# An antibody Fv against a phage zinc finger domain

The starting design was an antibody Fv modelled against the loops of a DNA-binding phage zinc finger domain-containing protein.

Target: MADTETEPQDYARGAQWHAKQARARKEWKRLRELANTVPCPLPPKGCGMTAGQTCVTRFTGEKPTRLKNLPAHPSRIALAEKVNQL

Starting Fv: VH: EVQLVQSGAEVKKPGDSLKISCKGSGYTSTDDDIGWVRQKPGKGLEWMGIIDFEYGDTRYSPSSLGQVSISVDKSISTAYLQWSSLKASDTAMYYCARTAESYTALRAYAYMDYWGQGTLVTVSS VL: QSVLTQPPSVSAAPGQKVTISCSGSNSKDPLDYVSWYQQLPETAPKLLIYESNKRFSGIPDRFSGSKSGTSATLGITGLQTGDEADYYCGTWDRSISAWVFGTGTKVTVL

Predicted structure:
Amino acid sequence: MADTETEPQDYARGAQWHAKQARARKEWKRLRELANTVPCPLPPKGCGMTAGQTCVTRFTGEKPTRLKNLPAHPSRIALAEKVNQL
Amino acid sequence: EVQLVQSGAEVKKPGDSLKISCKGSGYTSTDDDIGWVRQKPGKGLEWMGIIDFEYGDTRYSPSSLGQVSISVDKSISTAYLQWSSLKASDTAMYYCARTAESYTALRAYAYMDYWGQGTLVTVSS
Amino acid sequence: QSVLTQPPSVSAAPGQKVTISCSGSNSKDPLDYVSWYQQLPETAPKLLIYESNKRFSGIPDRFSGSKSGTSATLGITGLQTGDEADYYCGTWDRSISAWVFGTGTKVTVL
């Protein structure tokens, strides 16, 4: 009874927060898929991974690992956008 | 016309510091990468590393990592190669080269299209 | 560690053809595209060929390049005394994320 006016508003805010997270994940995946259509530029600009392969870290002296903090190197995304605009 | 003009020859002693320069002109792109190549007397070409002018990110050859420092001053279109403590084995000709990329459907490839005239560094007691 | 092996020297008379091989020696198959550089005596290198077979601006068509399997080849036809130089192949070595040059070939005009 006392909670009915607060609960609908609280549910709407919760749903809005989840929708923002879902859009961010969708855009992140879209960018990775787009970037993987082209090769990554060579170091230092990118990682040199071939088309179809996900970007890896560029750290010197470390084994490369799948890029986690970005969907792809920014230079690779820029290349993919240029190539896919006819 | 694209040109890379390097600083003049240097005669140094072991333990000295040194910073040599490579100034680019004739192009307006910030996409250019500058590589450094050394050639010891009577020997072949040896790649040392490369720098992205826009962001200053570097990649070094295994033999150059921790031995030299590559840097840029973007405002004057100049790249640098720097030693904190020279050795006699650093005696060499040092070239800078602009590094361009081309792309196939699968892979990126690089090539060095324009070269500086070289800076002779002589390190002797 | 990747090595691009070239013959140390080749020679021919003026007007003849020489070829210079550039071979990857590790088990990394196949060889990526290469670029070719000429270093005339006492001068900086200059680009001749990129992407294994494309001539750079201003390079005469008597210079040509090809790639097959684990090797690349630079061809020079109509050999001239001014072609007497050191020649290097180069490529980006993906296994070490670094550029490598070939061991170099001295061309002598007889």

Residues are numbered sequentially along each chain. Heavy Ile50, Glu101, Tyr103 and Ala108 and light Trp92 surrounded the target's proline-rich stretch from Pro39 to Pro44, while heavy Asp31 and Asp33 held target Lys45. All structures and binding effects here were computed, and none was tested experimentally. Each mutant was compared with the reference, the best design up to that point.

## Around the proline-rich loop

The first mutant was heavy p.Asp33Tyr + p.Leu106Gln. Asp33 had formed a salt bridge with target Lys45, and Leu106 a backbone hydrogen bond with target Ala51. Provided both mutations were present, the binder's predicted hold stayed about the same, so the reference stood. Tyr33 packed on Lys45 and heavy Asp31 took over the salt bridge, perhaps compensating. Gln106 kept the backbone bond.

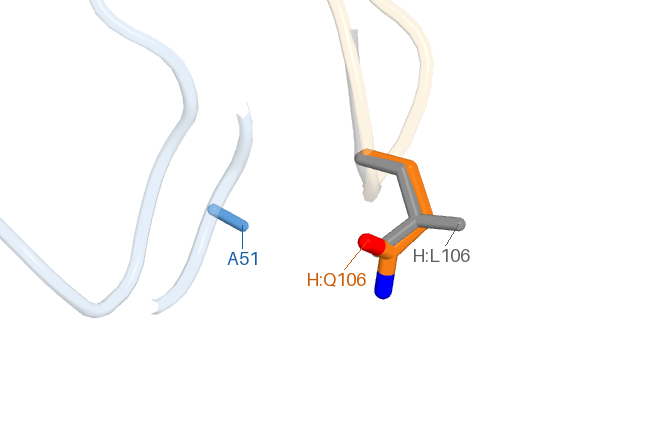
Heavy p.Leu106Gln by target Ala51, with the old side chain gray, the new one orange and the target blue. Throughout, dashed lines are the polar contacts of just the one model drawn; the description keeps to bonds found in a majority of the models.

Heavy p.Asp57Leu + p.Arg59Glu + p.Glu101Ile changed two residues that skimmed target Pro44, plus Glu101, which packed on target Pro41 and Leu42 and hydrogen-bonded to the latter's backbone. Affinity was estimated to be close to the reference's. Leu57 packed on Pro44 and Glu59 paired with target Arg58, but Ile101 kept only the Leu42 packing. Gains and losses may have cancelled.

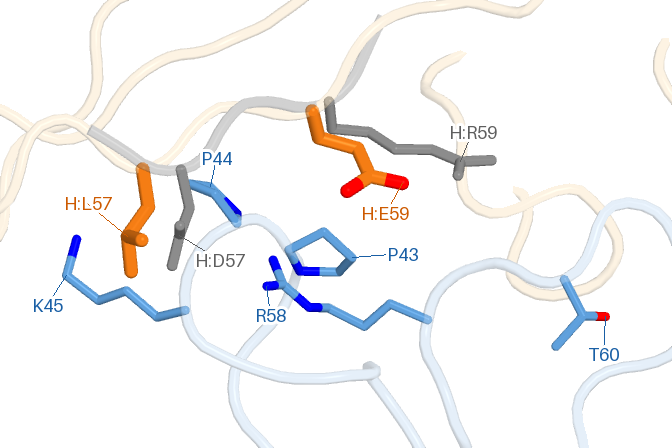
Heavy p.Arg59Glu + p.Asp57Leu near target Pro43, Pro44 and Arg58.

Heavy p.Arg59Ser + p.Glu101Leu revisited two of those positions. After these mutations, the binder showed predicted parity with the reference. Ser59 touched target Pro43, and Leu101 packed on Pro41 and Leu42, suggesting that nonpolar contact could stand in for the glutamate's hydrogen bond.

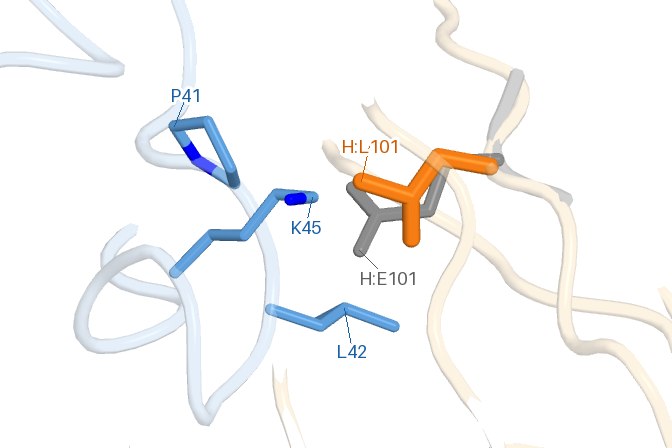
Heavy p.Glu101Leu beside target Pro41 and Leu42.

Heavy p.Tyr103His + p.Ala105Pro replaced a ring lying on target Pro39, Pro41 and Leu79 and an alanine at the interface's edge. With both present, the modelled hold was essentially unchanged. His103 kept only Leu79, and Pro105 stayed peripheral. A new salt bridge from heavy Asp52 to target Lys45 may have offset the lost packing.

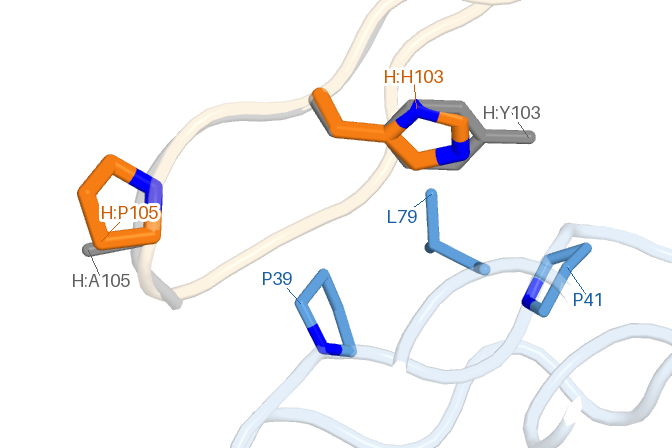
Heavy p.Tyr103His + p.Ala105Pro near target Pro39, Pro41 and Leu79.

## Heavy and light contacts across the site

Next came heavy p.Ile50Thr + p.Ile51Phe with light p.Arg94Leu. Ile50 had packed on target Pro44, Ile51 had grazed it, and Arg94 had hydrogen-bonded to the backbone of target Gly48. Estimated affinity was far below the reference's. The complex could not be modelled reliably, so lost proline packing and the missing hydrogen bond were only possible causes.

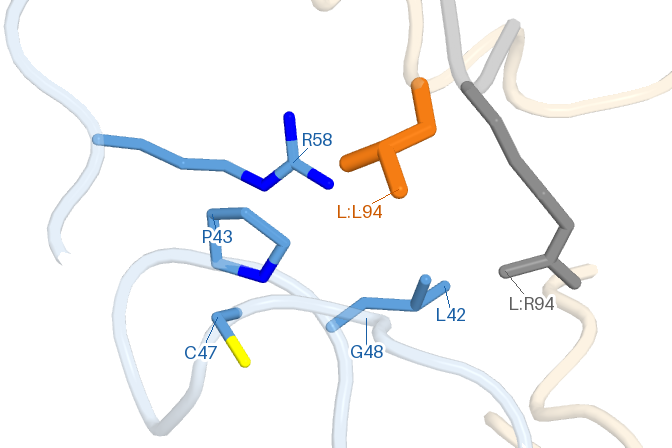
Light p.Arg94Leu near target Leu42 and Gly48.

Heavy p.Asp33Glu + p.Asp57Thr + p.Tyr103Asp altered the partner of target Lys45, a marginal contact and the ring on the target's prolines. After these mutations, the binder showed a large predicted loss in affinity, and its placement was uncertain. A short, charged aspartate plausibly suited the nonpolar patch poorly, though its effect was not isolated.

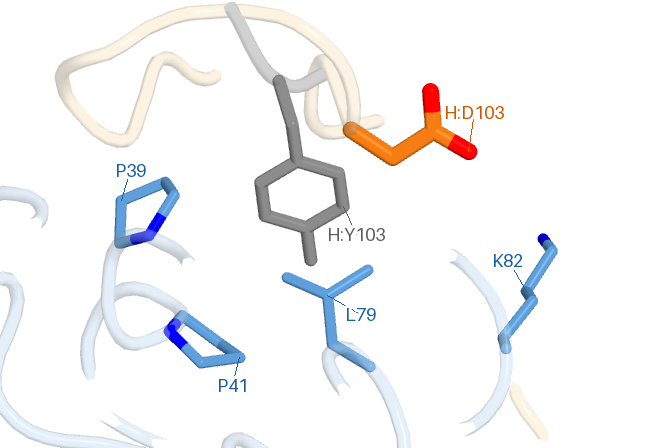
Heavy p.Tyr103Asp near target Pro39, Pro41 and Leu79.

Heavy p.Ile51Glu + p.Arg107Pro came with light p.Trp92Leu. Ile51 had hardly reached the target, Arg107 had rested on target Thr50, and Trp92 had covered Leu42 and Pro43. With all three present, the predicted hold loosened sharply, leaving no dependable pose. Charge at a probably buried position, a stiffened loop or the missing indole could each have contributed.

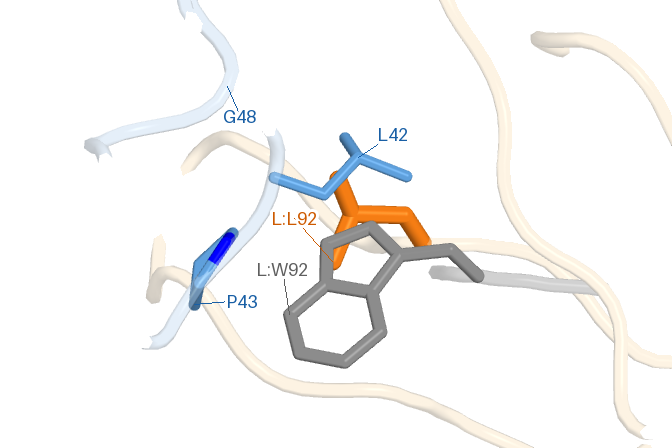
Light p.Trp92Leu beside target Leu42 and Pro43.

## CDR-H3 and its neighbours

Heavy p.Leu106Gln + p.Ala110Ser changed the backbone partner of target Ala51 and an alanine just brushing Leu42. Affinity was estimated to be higher than the reference's, and this mutant became the new reference. Both positions kept their contacts, and heavy Asp52 gained a salt bridge with target Lys45. That bridge and Gln106 had each appeared earlier without benefit, so the contacts left the gain unexplained.

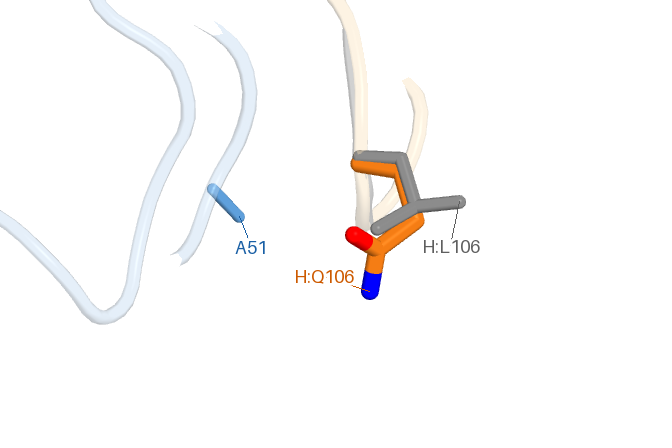
Heavy p.Leu106Gln beside target Ala51.

Heavy p.Arg59Asn + p.Arg107His with light p.Trp92Ser replaced residues now resting on target Pro43, on Thr50, and on Leu42 and Pro43, respectively. After these mutations, the binder showed a predicted loss in affinity. Asn59 reached Pro43 and Pro44 and His107 kept Thr50, but Ser92 lost Pro43. Giving up tryptophan's broad surface was a plausible cause.

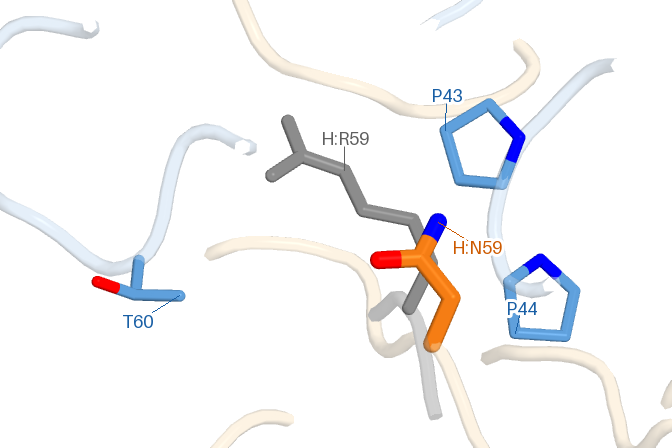
Heavy p.Arg59Asn near target Pro43, Pro44 and Thr60.

Heavy p.Ile50Ala + p.Tyr103Lys + p.Arg107Tyr changed the side chains against target Pro44, against Pro41 and Leu79, and against Thr50. With these in place, the predicted hold loosened greatly, and no trustworthy pose emerged. Alanine and lysine may both have covered the prolines poorly.

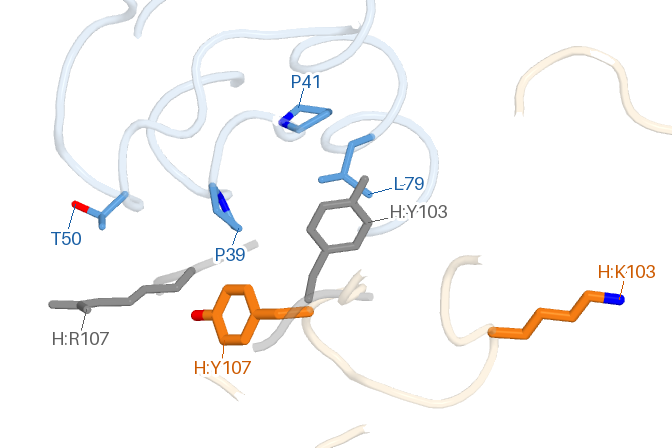
Heavy p.Tyr103Lys + p.Arg107Tyr, laid onto the reference pose, near target Pro39, Pro41, Thr50 and Leu79.

In heavy p.Thr58Phe + p.Gln106Glu + p.Tyr109Trp, Gln106 had bonded to the backbone of target Ala51, while the other two had only skirted Pro44 and Leu42. Estimated affinity was far lower than the reference's. Those contacts persisted, and heavy Asp57 even gained a salt bridge with target Arg58. The contacts did not explain the drop, though the added bulk or charge may have strained the loops.

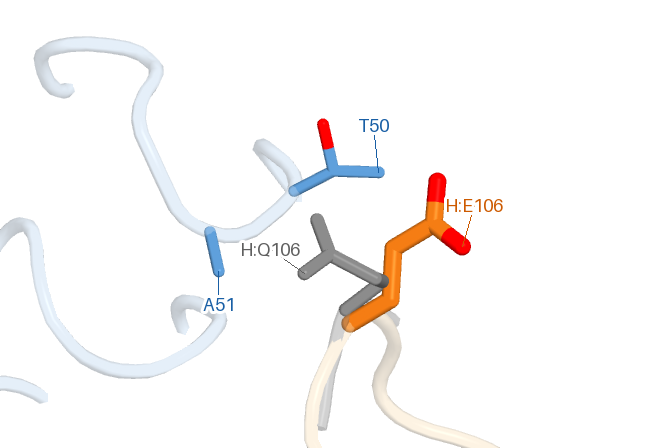
Heavy p.Gln106Glu near target Thr50 and Ala51.

Heavy p.Ile50Val + p.Asp57Gly + p.Ala108Glu changed residues packing on target Pro44, grazing it, and fitting against Leu42. After these mutations, the binder showed a steep predicted loss and no reliable placement. Glutamate may have been too large and polar beside the leucine, although the other mutations could share the blame.

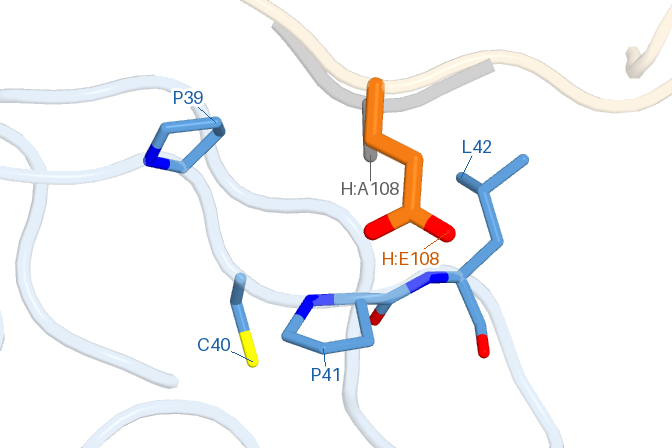
Heavy p.Ala108Glu near target Pro41 and Leu42.

## The rim and the loops beside it

Heavy p.Glu54Lys came with light p.Val34Ala + p.Arg94Tyr. Only Arg94 had touched the target steadily, through the backbone of Gly48. Provided all three were present, the predicted hold tightened, and this mutant became the reference. Tyr94 packed on target Leu42 and Gly48, while heavy Asp31 and Asp52 lost their bonds to Lys45. The ring's packing may have helped, but indirect effects of the other mutations remained possible.

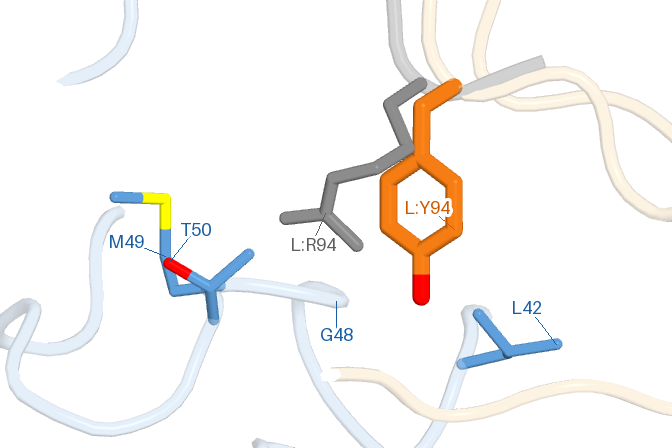
Light p.Arg94Tyr near target Leu42 and Gly48.

Heavy p.Ser29Val + p.Ala100Gln changed two residues without steady target contact. Affinity was estimated to be close to the reference's, which was retained. Neither new side chain engaged the target, probably explaining the lack of effect.

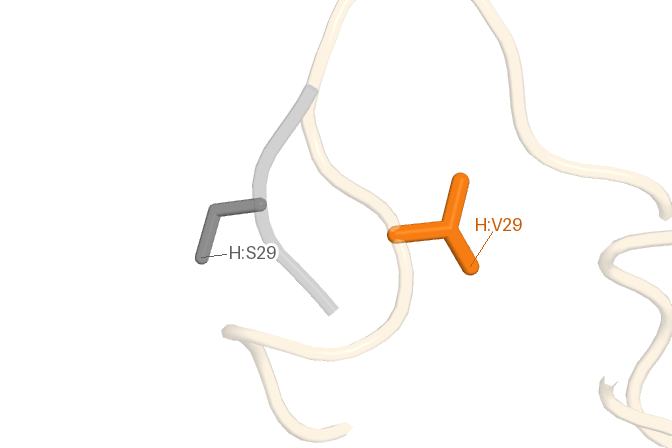
Heavy p.Ser29Val, with the old binder laid onto the new pose and no target residue close enough to draw.

Heavy p.Ile50Phe + p.Glu101Asp + p.Tyr103Asn altered the partners of target Pro44, of Pro41 and Leu42, and of Pro39 and Leu79. After these mutations, the binder showed a large predicted loss, with its position unresolved. Phenylalanine may have crowded Pro44, while the shorter polar side chains probably offered less packing surface.

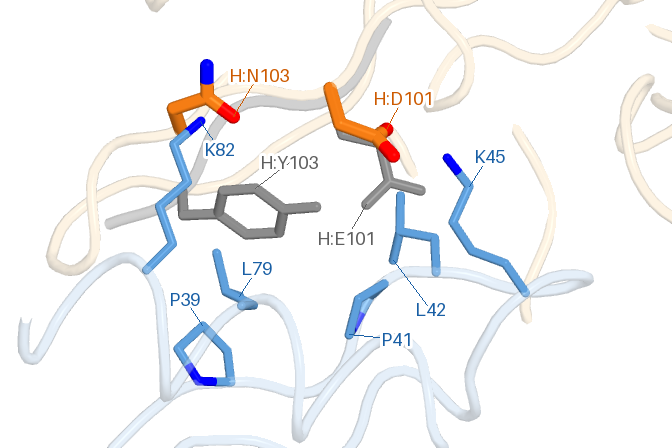
Heavy p.Glu101Asp + p.Tyr103Asn, laid onto the reference pose, near target Pro39, Pro41, Leu42 and Leu79.

In heavy p.Arg59Tyr + p.Ala100Gln + p.Ala105Arg, Arg59 had packed on target Pro43, Ala100 had made no steady contact, and Ala105 had brushed Pro39 and Ala51. With these present, the predicted hold tightened, giving a new reference. Tyr59 spread across target Pro43, Pro44, Arg58, Phe59 and Thr60, and heavy Tyr60 and Pro62 also engaged Thr60, although light Tyr94 left Leu42. Gln100 and Arg105 added no contacts, so the ring bridging two target segments was the likeliest contributor.

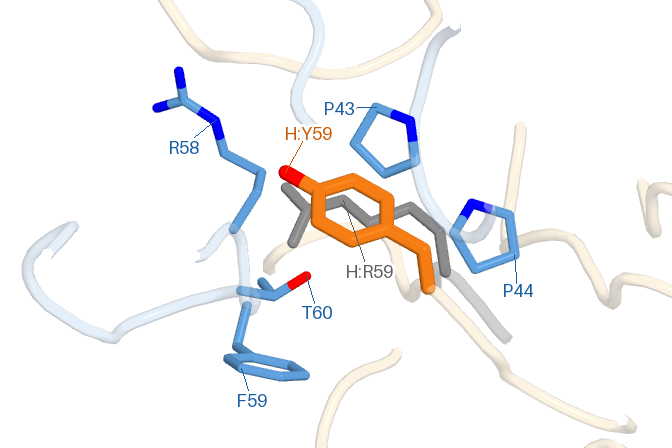
Heavy p.Arg59Tyr against target Pro43, Pro44, Arg58, Phe59 and Thr60.

## The whole interface

That last mutant was the best overall, with a confidently modelled interface and far better predicted binding than the start. It carried heavy p.Glu54Lys + p.Arg59Tyr + p.Ala100Gln + p.Ala105Arg + p.Leu106Gln + p.Ala110Ser and light p.Val34Ala + p.Arg94Tyr.

Final Fv: VH: EVQLVQSGAEVKKPGDSLKISCKGSGYTSTDDDIGWVRQKPGKGLEWMGIIDFKYGDTYYSPSSLGQVSISVDKSISTAYLQWSSLKASDTAMYYCARTQESYTRQRAYSYMDYWGQGTLVTVSS VL: QSVLTQPPSVSAAPGQKVTISCSGSNSKDPLDYASWYQQLPETAPKLLIYESNKRFSGIPDRFSGSKSGTSATLGITGLQTGDEADYYCGTWDYSISAWVFGTGTKVTVL

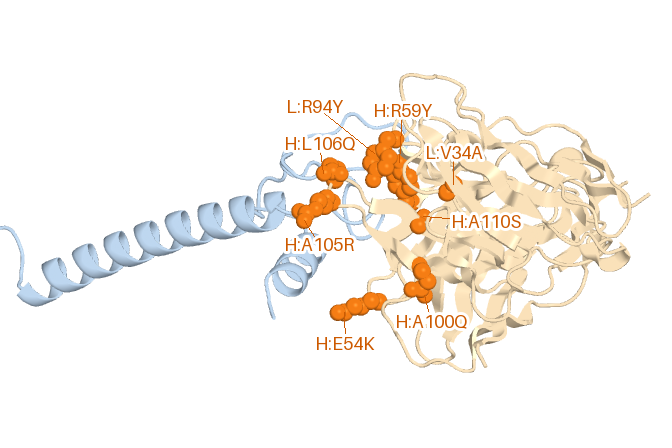
The final complex, with the target pale blue, the binder pale orange and side chains differing from the start as orange spheres.

The predictions favored nonpolar and aromatic cover for the target's proline-rich loop: heavy Ile50 on Pro44, heavy Tyr103 on Pro39 and Leu79, small heavy Ala108 on Pro41 and Leu42, and light Trp92 on Leu42 and Pro43. Heavy Tyr59 extended that cover to the target's Arg58 to Thr60 segment. Heavy position 101 accepted glutamate, leucine or isoleucine. An acidic partner for target Lys45, the backbone bond from heavy position 106 to Ala51, and heavy Arg107 on Thr50 completed the site.

The predictions argued against replacing heavy Ile50, shrinking light Trp92, putting charged or small nonaromatic residues at heavy position 103, or placing glutamate at heavy position 108. Extra salt bridges brought no consistent benefit. Because every mutant combined several mutations, these preferences remained inferences.